# Tuning a minibinder against 3-deoxy-manno-octulosonate cytidylyltransferase

A proline in a helix near the target's C-terminus marks this binding site, forming a nonpolar patch with a phenylalanine and an isoleucine from much earlier in the chain. The target is 3-deoxy-manno-octulosonate cytidylyltransferase from Wigglesworthia glossinidia brevipalpis, and the binder is a 64-residue minibinder. Every complex here is a computed model, and every binding outcome is predicted rather than measured.

Target sequence: MEFIVIIPARFFSKRFPKKPLININGKPMIIHTIENAKKSGASRVIVVTDNNEIYSLVNKNGIEVLLTKKEYNSGTERLIEAIEKFKIKDNQIIVNLQVDEPFLNSDNIFNVAKKLKEKNLIVSTLAIPILNKKEIFDKNIVKVVIDINGYALYFSRSVIPWCENYNSYYIKNNFLKHVGIYAYYAKFVRLYSNYNSSKLEKMENLEQLRILWYGKRIYVSVENIKNCFSINTPSDMLNIKSF

Starting binder: MPIKSNGILTPEELREVARIVDNNPFDPIDLRGMIRALRPVFGDDEAKLRAAIDAGWEYHQAKQ

Predicted complex (target, then binder):
Amino acid sequence: MEFIVIIPARFFSKRFPKKPLININGKPMIIHTIENAKKSGASRVIVVTDNNEIYSLVNKNGIEVLLTKKEYNSGTERLIEAIEKFKIKDNQIIVNLQVDEPFLNSDNIFNVAKKLKEKNLIVSTLAIPILNKKEIFDKNIVKVVIDINGYALYFSRSVIPWCENYNSYYIKNNFLKHVGIYAYYAKFVRLYSNYNSSKLEKMENLEQLRILWYGKRIYVSVENIKNCFSINTPSDMLNIKSF
Amino acid sequence: MPIKSNGILTPEELREVARIVDNNPFDPIDLRGMIRALRPVFGDDEAKLRAAIDAGWEYHQAKQ
Repeated sequence: MEFIVIIPARFFSKRFPKKPLININGKPMIIHTIENAKKSGASRVIVVTDNNEIYSLVNKNGIEVLLTKKEYNSGTERLIEAIEKFKIKDNQIIVNLQVDEPFLNSDNIFNVAKKLKEKNLIVSTLAIPILNKKEIFDKNIVKVVIDINGYALYFSRSVIPWCENYNSYYIKNNFLKHVGIYAYYAKFVRLYSNYNSSKLEKMENLEQLRILWYGKRIYVSVENIKNCFSINTPSDMLNIKSF
Repeated sequence: MPIKSNGILTPEELREVARIVDNNPFDPIDLRGMIRALRPVFGDDEAKLRAAIDAGWEYHQAKQ
């Protein structure tokens, strides 16, 4: 199974400016993400960025990187730069790996791509159980609710599902946090880029809601992943042991 | 819009964050220096420490 990892990396982030360049254990955050992508067995790893400093860093590390100042409404739309530049075929599996997932291991990256092909899916993504009450109320952590077949019913920064009682047993068994990784075919990325931005994706600031808005399904693999957390704000650095 | 007077940090604590950031040089891409400077003041309360780190980073970036 051949797949390409594309890492969209913007310099400006409202909550955490310069995030991709922040030093984690002696390496920039984006380098951790790139290294995990390389270990996953991807045939190519490509960074797409709007920033010269990110470009220079990635390029010095021998990784394919594209610089563009084009404005995009989502990280998924930014993947078009690599798809068009390299004339990637419609049937190519693309893994969209968010830079803010520097601790997502190579097995998880491979498995998201594998699931897409094995189940003949349109979109494959990943979630992990929420273990901590603080996380369900954190608007920077995206919650996902799935049906019995593993397909997303909704994603939200709000608390979903609604729950009358938030004891630790109930949280552990009923709440999922979305992990910022997707697999789809290049054909679908082209389709996604031709969709207008949707009302729900703008309200939630969640690009994956465009997929649901246009009636396409997202399969969510639920994994028990130790020590996996996203970096969304500067204080999330406290979750890293060396901080 | 109302002022966030009911946030995690008081106005006095926010001023202390700014003072600490102004008086403690650190590498702008290595948050360890800023966190090290804030921890003695806010570290007894994790929610306050996290709020101080986020506020301190925002303050530092606004001064660049």

The proline is target P234, initially contacted by binder L31 from helix 2 and binder I53 and W57 from helix 3. Each mutant is made from the running best and compared with it.

## 1. I29T and M34L

Q: What happens with I29T in a binder loop and M34L in helix 2?

A: Computed binding goes up, and this mutant becomes the running best. T29 keeps the backbone hydrogen bond that isoleucine made with target N23, while position 34 has no lasting target contact before or after. Binder Q61 newly rests against target K18. The contacts do not reveal which replacement helps.

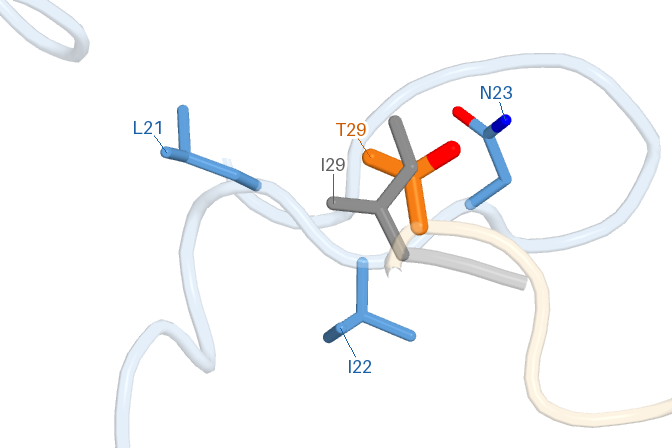
I29T beside target L21, I22 and N23, with the old side chain gray, the new one orange and target residues blue. Dashes in these pictures mark polar contacts in a single prediction; the text follows the consensus of the predictions, so the two can differ.

## 2. S5D, P25D and P28S

Q: How do the loop replacements S5D, P25D and P28S fare?

A: They outperform the running best in silico, and all are carried forward. Positions 5 and 25 stay off the target, and position 28 trades a glancing contact with target I22 for one with K18. Nearby, binder T29, D30 and L31 gain packing against target L21, N23 and M237, respectively. Removing the prolines may let the loop settle closer, though no replacement is tested alone.

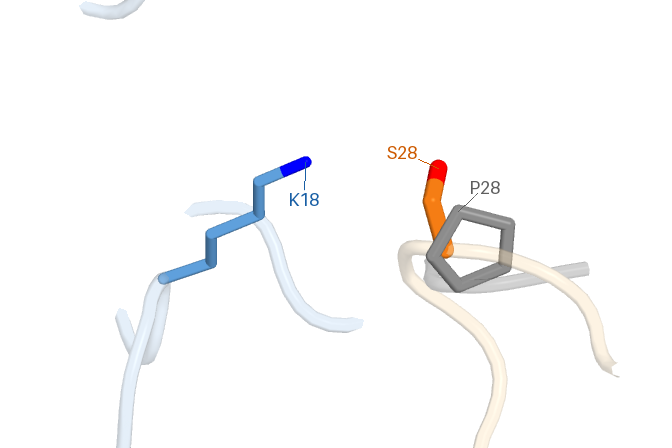
P28S with target K18.

## 3. P2R, D45S and I53V

Q: What comes of P2R and D45S in loops, with I53V in helix 3?

A: Computed binding is about the same, so the running best stays. Valine, a carbon shorter than isoleucine, still meets target P234 and S235 but no longer reaches L238. Positions 2 and 45 lie outside the interface. Binder T29 and D30 lose their hold on target L21 and N23, perhaps offset by new hydrogen bonds from binder S28 and R32 to target K18 and S242.

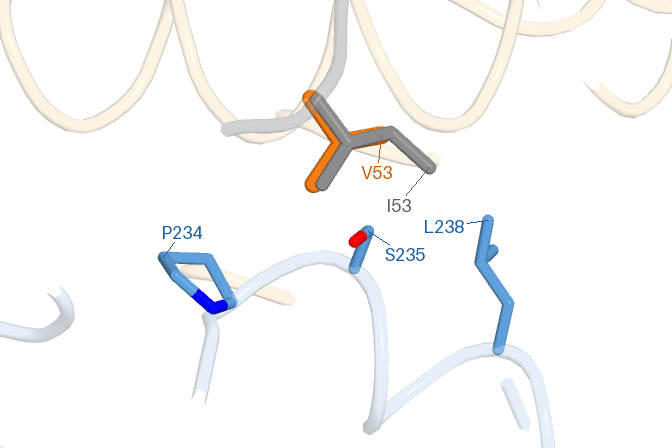
I53V with target P234, S235 and L238.

## 4. A47E and I53V

Q: What if I53V is paired with A47E, also in helix 3?

A: The calculation has no clear preference, and neither replacement is kept. V53 again gives up target L238, and position 47 makes no stable target contact. Packing gained at target I22 and S235 may balance contacts lost at P17 and K18.

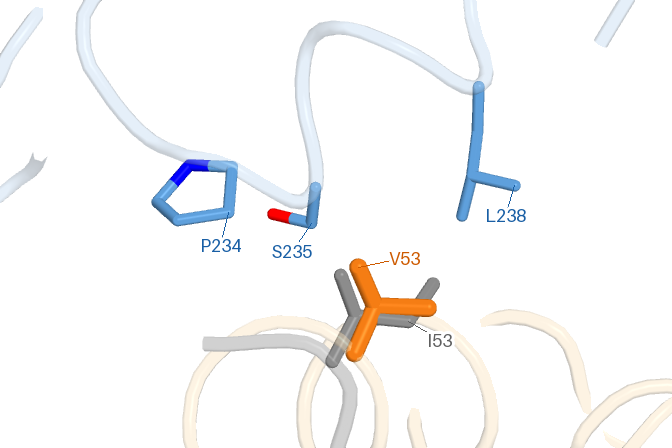
I53V next to target P234, S235 and L238.

## 5. T29L and D30L

Q: How does the binder loop respond to T29L and D30L?

A: Computed binding goes down sharply, and the mutant is dropped. L29 keeps threonine's contacts and adds target K18, but L30 only grazes target N23, against which aspartate had packed. Binder L31 also loses target I22, and binder E46 loses its salt bridge to target K134. Adjacent leucines may suit this partly polar surface poorly, although their effects cannot be separated.

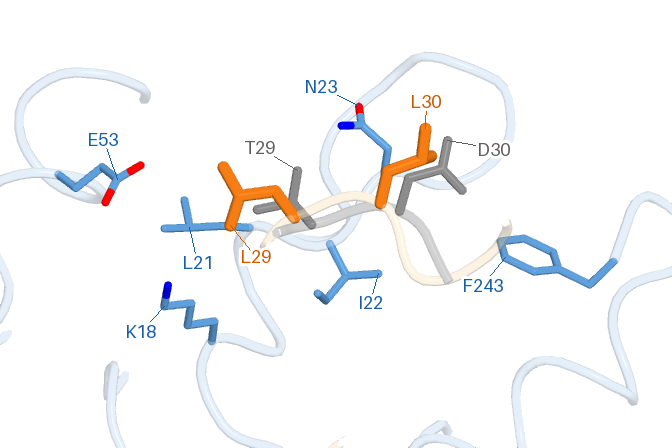
T29L and D30L among target residues including K18, L21, I22 and N23.

## 6. L31F and W57V

Q: What is the effect of L31F in helix 2 with W57V in helix 3?

A: The pair is strongly disfavored by the calculation and is not kept. Tryptophan had covered target F16, P17, I22 and P234 and hydrogen-bonded to the P17 backbone, whereas valine reaches only P234. F31 retains target F16, I22 and P234 but loses M237. Removing the broad indole ring is a likely cause, and the bulkier residue at 31 may contribute.

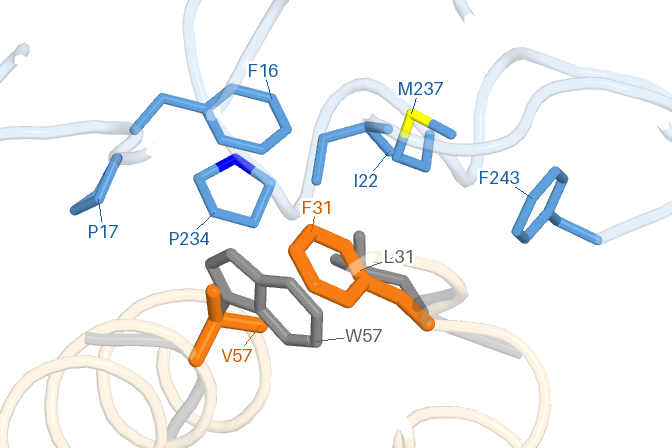
L31F and W57V with target F16, P17, I22, P234, M237 and F243.

## 7. L31Y and I53N

Q: Where do L31Y in helix 2 and I53N in helix 3 lead?

A: This mutant is far inferior by the score, so the running best stands. The model cannot place it reliably on the target, leaving its contacts unknown. L31 had lain against target F16, I22, P234 and M237, and I53 against P234, S235 and L238. Burying a hydroxyl and an amide on this mostly nonpolar surface is plausibly costly.

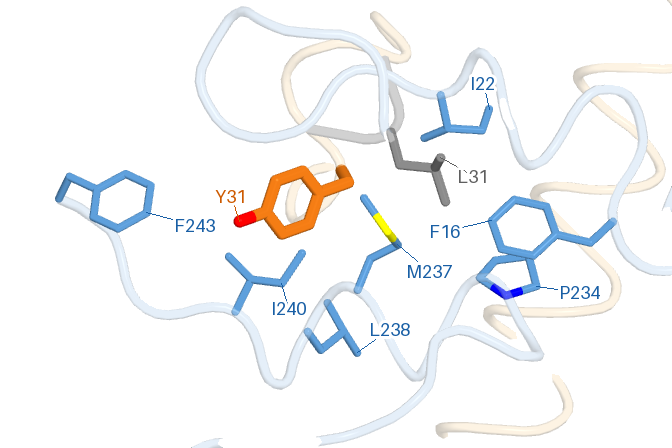
L31Y with target residues including F16, I22, P234 and M237.

## 8. D30H and D54Q

Q: What follows from D30H in the loop and D54Q in helix 3?

A: The mutant underperforms by a wide margin in silico and is set aside. H30 lets go of target N23. D54 had hydrogen-bonded to both the backbone and side chain of target S235, while Q54 instead touches P234 and bonds to the backbone of target R15. A short carboxylate is well suited to accepting bonds near the start of a helix, so losing that arrangement may explain part of the drop.

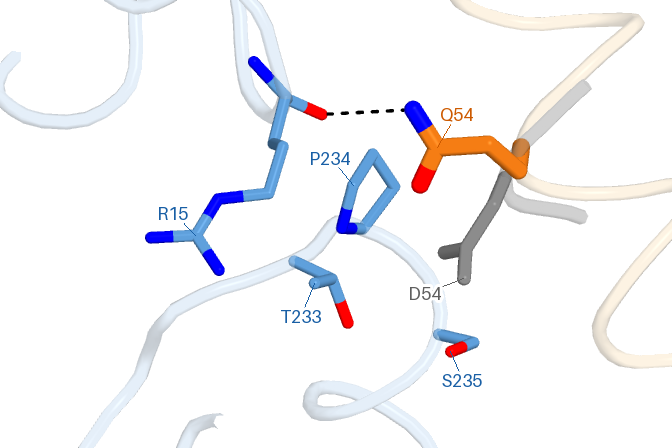
D54Q with target R15, T233, P234 and S235.

## 9. P2R and I53V

Q: How does P2R, near the binder's N-terminus, do with just I53V?

A: Computed binding goes down, and the running best is unchanged. R2 stays clear of the target, and V53 loses target L238. The binder loop gains contacts with target K18 while losing those with N23, and the salt bridge from binder E46 to target K134 disappears. Mutant 3, which also has D45S, shows a similar loop shift yet holds level, so the contacts give no firm explanation.

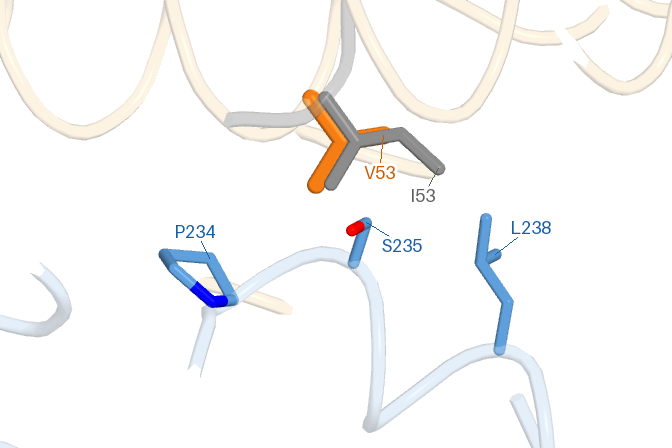
I53V alongside target P234, S235 and L238.

## 10. L14R and I53V

Q: How does L14R, in helix 1, do with I53V?

A: The calculation slightly favors this mutant, which becomes the running best. Position 14 has no lasting target contact as either residue. V53 keeps target P234 and S235 without L238, binder D54 regains packing on S235, and binder W57 loses its hydrogen bond to target P17. Since I53V brings no gain in its other combinations, L14R may be responsible, but the contacts do not show how.

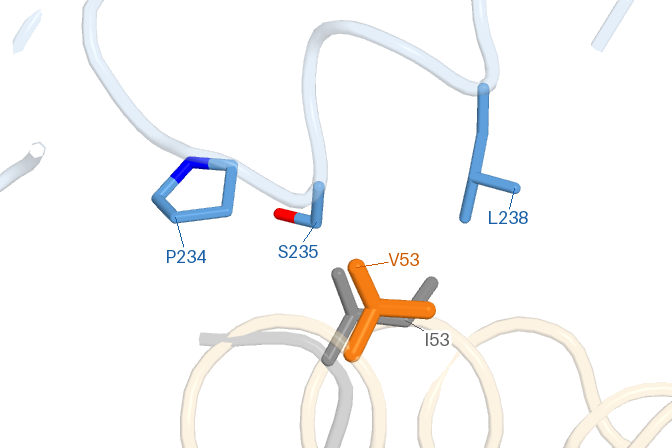
I53V facing target P234, S235 and L238.

## 11. P2R, D44K and D45S

Q: What do the loop replacements P2R, D44K and D45S do?

A: Computed binding holds roughly steady, and none is kept. These positions do not engage the target before or after. Binder R50 comes near the similarly charged target K134, but making these loops more positive has little net effect.

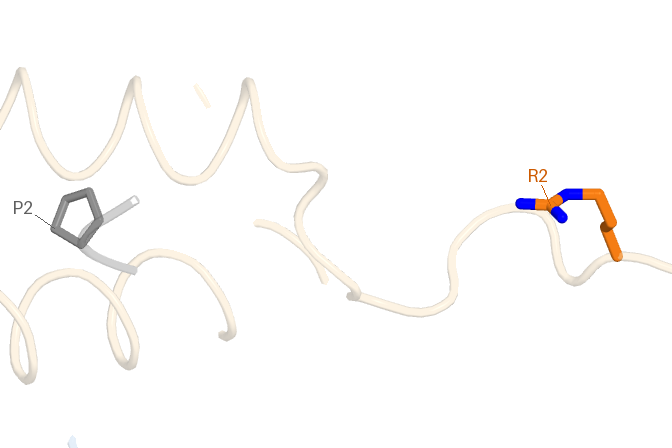
P2R, with the old binder laid onto the new pose and no target residue near enough to draw.

## 12. R50Y and D54S

Q: What happens when helix 3 receives R50Y and D54S?

A: By the score, the result is much inferior, and it is discarded. Y50 preserves packing on target S235 and L238 and a hydrogen bond to N239. S54 still bonds to the side chain of target S235 but loses the backbone bond and the packing. Binder T29 and D30 also release target L21 and N23. As in mutant 8, losing D54 is a plausible cause, though losing arginine could matter too.

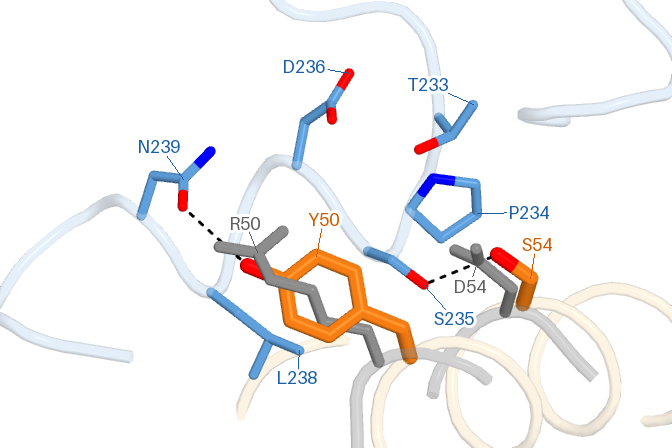
R50Y and D54S with target residues including P234, S235, L238 and N239.

## 13. L31Y and D54L

Q: What does L31Y in helix 2 give when joined by D54L in helix 3?

A: Computed binding falls steeply, and the running best remains. No trustworthy bound arrangement emerges, so only the old contacts offer clues. Leucine's side chain cannot reproduce the hydrogen bonds from D54 to target S235, and tyrosine may be too large or polar for L31's place against target F16, I22 and P234.

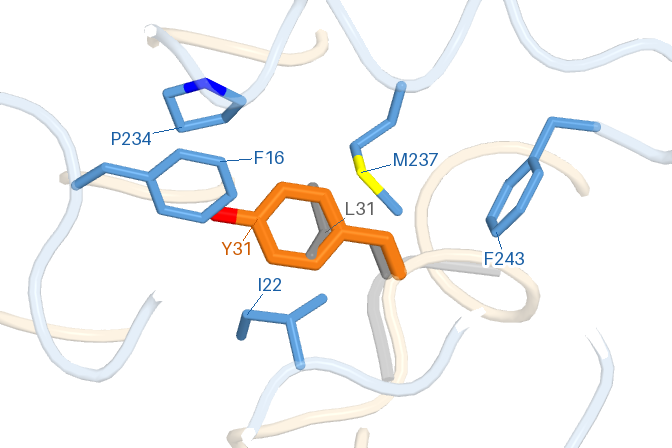
L31Y with target F16, I22, P234, M237 and F243.

## 14. I35W and L49M

Q: How do I35W in helix 2 and L49M in helix 3 compare with the running best?

A: They greatly underperform in silico and are not adopted. W35 keeps target L238 but loses F243, and M49 only brushes L238, where leucine had packed. The binder loop again exchanges target L21 and N23 for K18. The large ring may disturb a fit that branched aliphatic side chains make well, but methionine could share the blame.

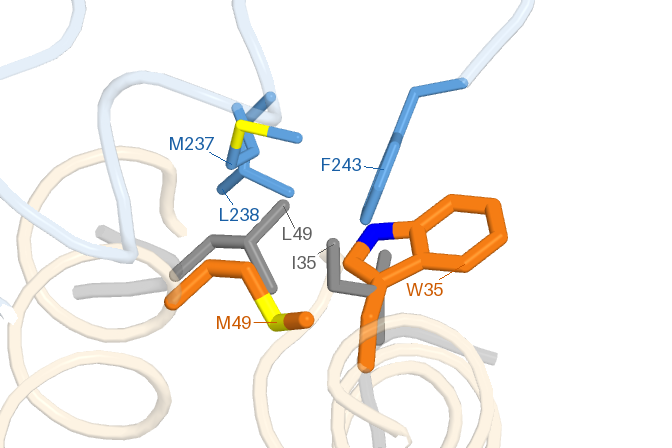
I35W and L49M with target M237, L238 and F243.

## 15. L31P and Q61F

Q: What results from L31P in helix 2 and Q61F in helix 3?

A: The calculation disfavors the pair, leaving the running best in place. P31 keeps target I22 but swaps F16 and P234 for M237 and F243. F61 meets target P17 and K18, just as glutamine did. The altered contacts point tentatively to proline, which lacks leucine's reach and constrains the backbone.

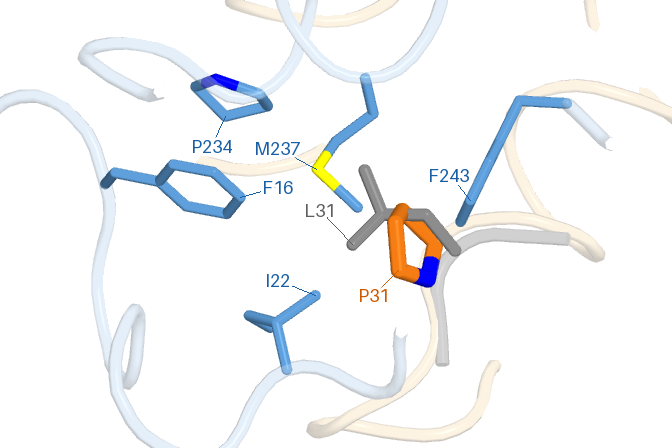
L31P with target F16, I22, P234, M237 and F243.

## The overall best design

Mutant 10 is the overall best, with computed binding far above the start and a confidently modeled interface. It carries S5D, L14R, P25D, P28S, I29T, M34L and I53V.

Final binder: MPIKDNGILTPEERREVARIVDNNDFDSTDLRGLIRALRPVFGDDEAKLRAAVDAGWEYHQAKQ

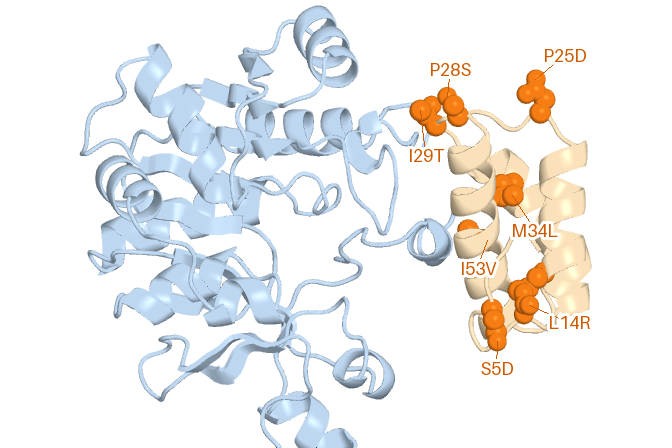
The whole final complex, with the target pale blue, the binder pale orange and side chains that differ from the start as orange spheres.

## What this target wants from a binder

The predictions favor nonpolar cover for target F16, I22 and P234, supplied by leucine at binder position 31 and tryptophan at 57. Either valine or isoleucine serves at 53. Branched aliphatic residues at 35 and 49 suit target L238, with I35 also reaching target F243.

Around this core, they favor aspartate at 54, bonding to the backbone and side chain of target S235, and arginine at 50, reaching target S235 and N239. In the loop, they favor T29 and D30 against target L21, I22 and N23, in a design without prolines at 25 and 28.

Because replacements come in groups, advice about any one position is an inference. The predictions disfavor combinations that put an aromatic residue or proline at 31, shrink W57, replace D30 or D54, or introduce asparagine at 53 or tryptophan at 35. They favor keeping the nonpolar core and the bonds to target S235 while adjusting the residues around them.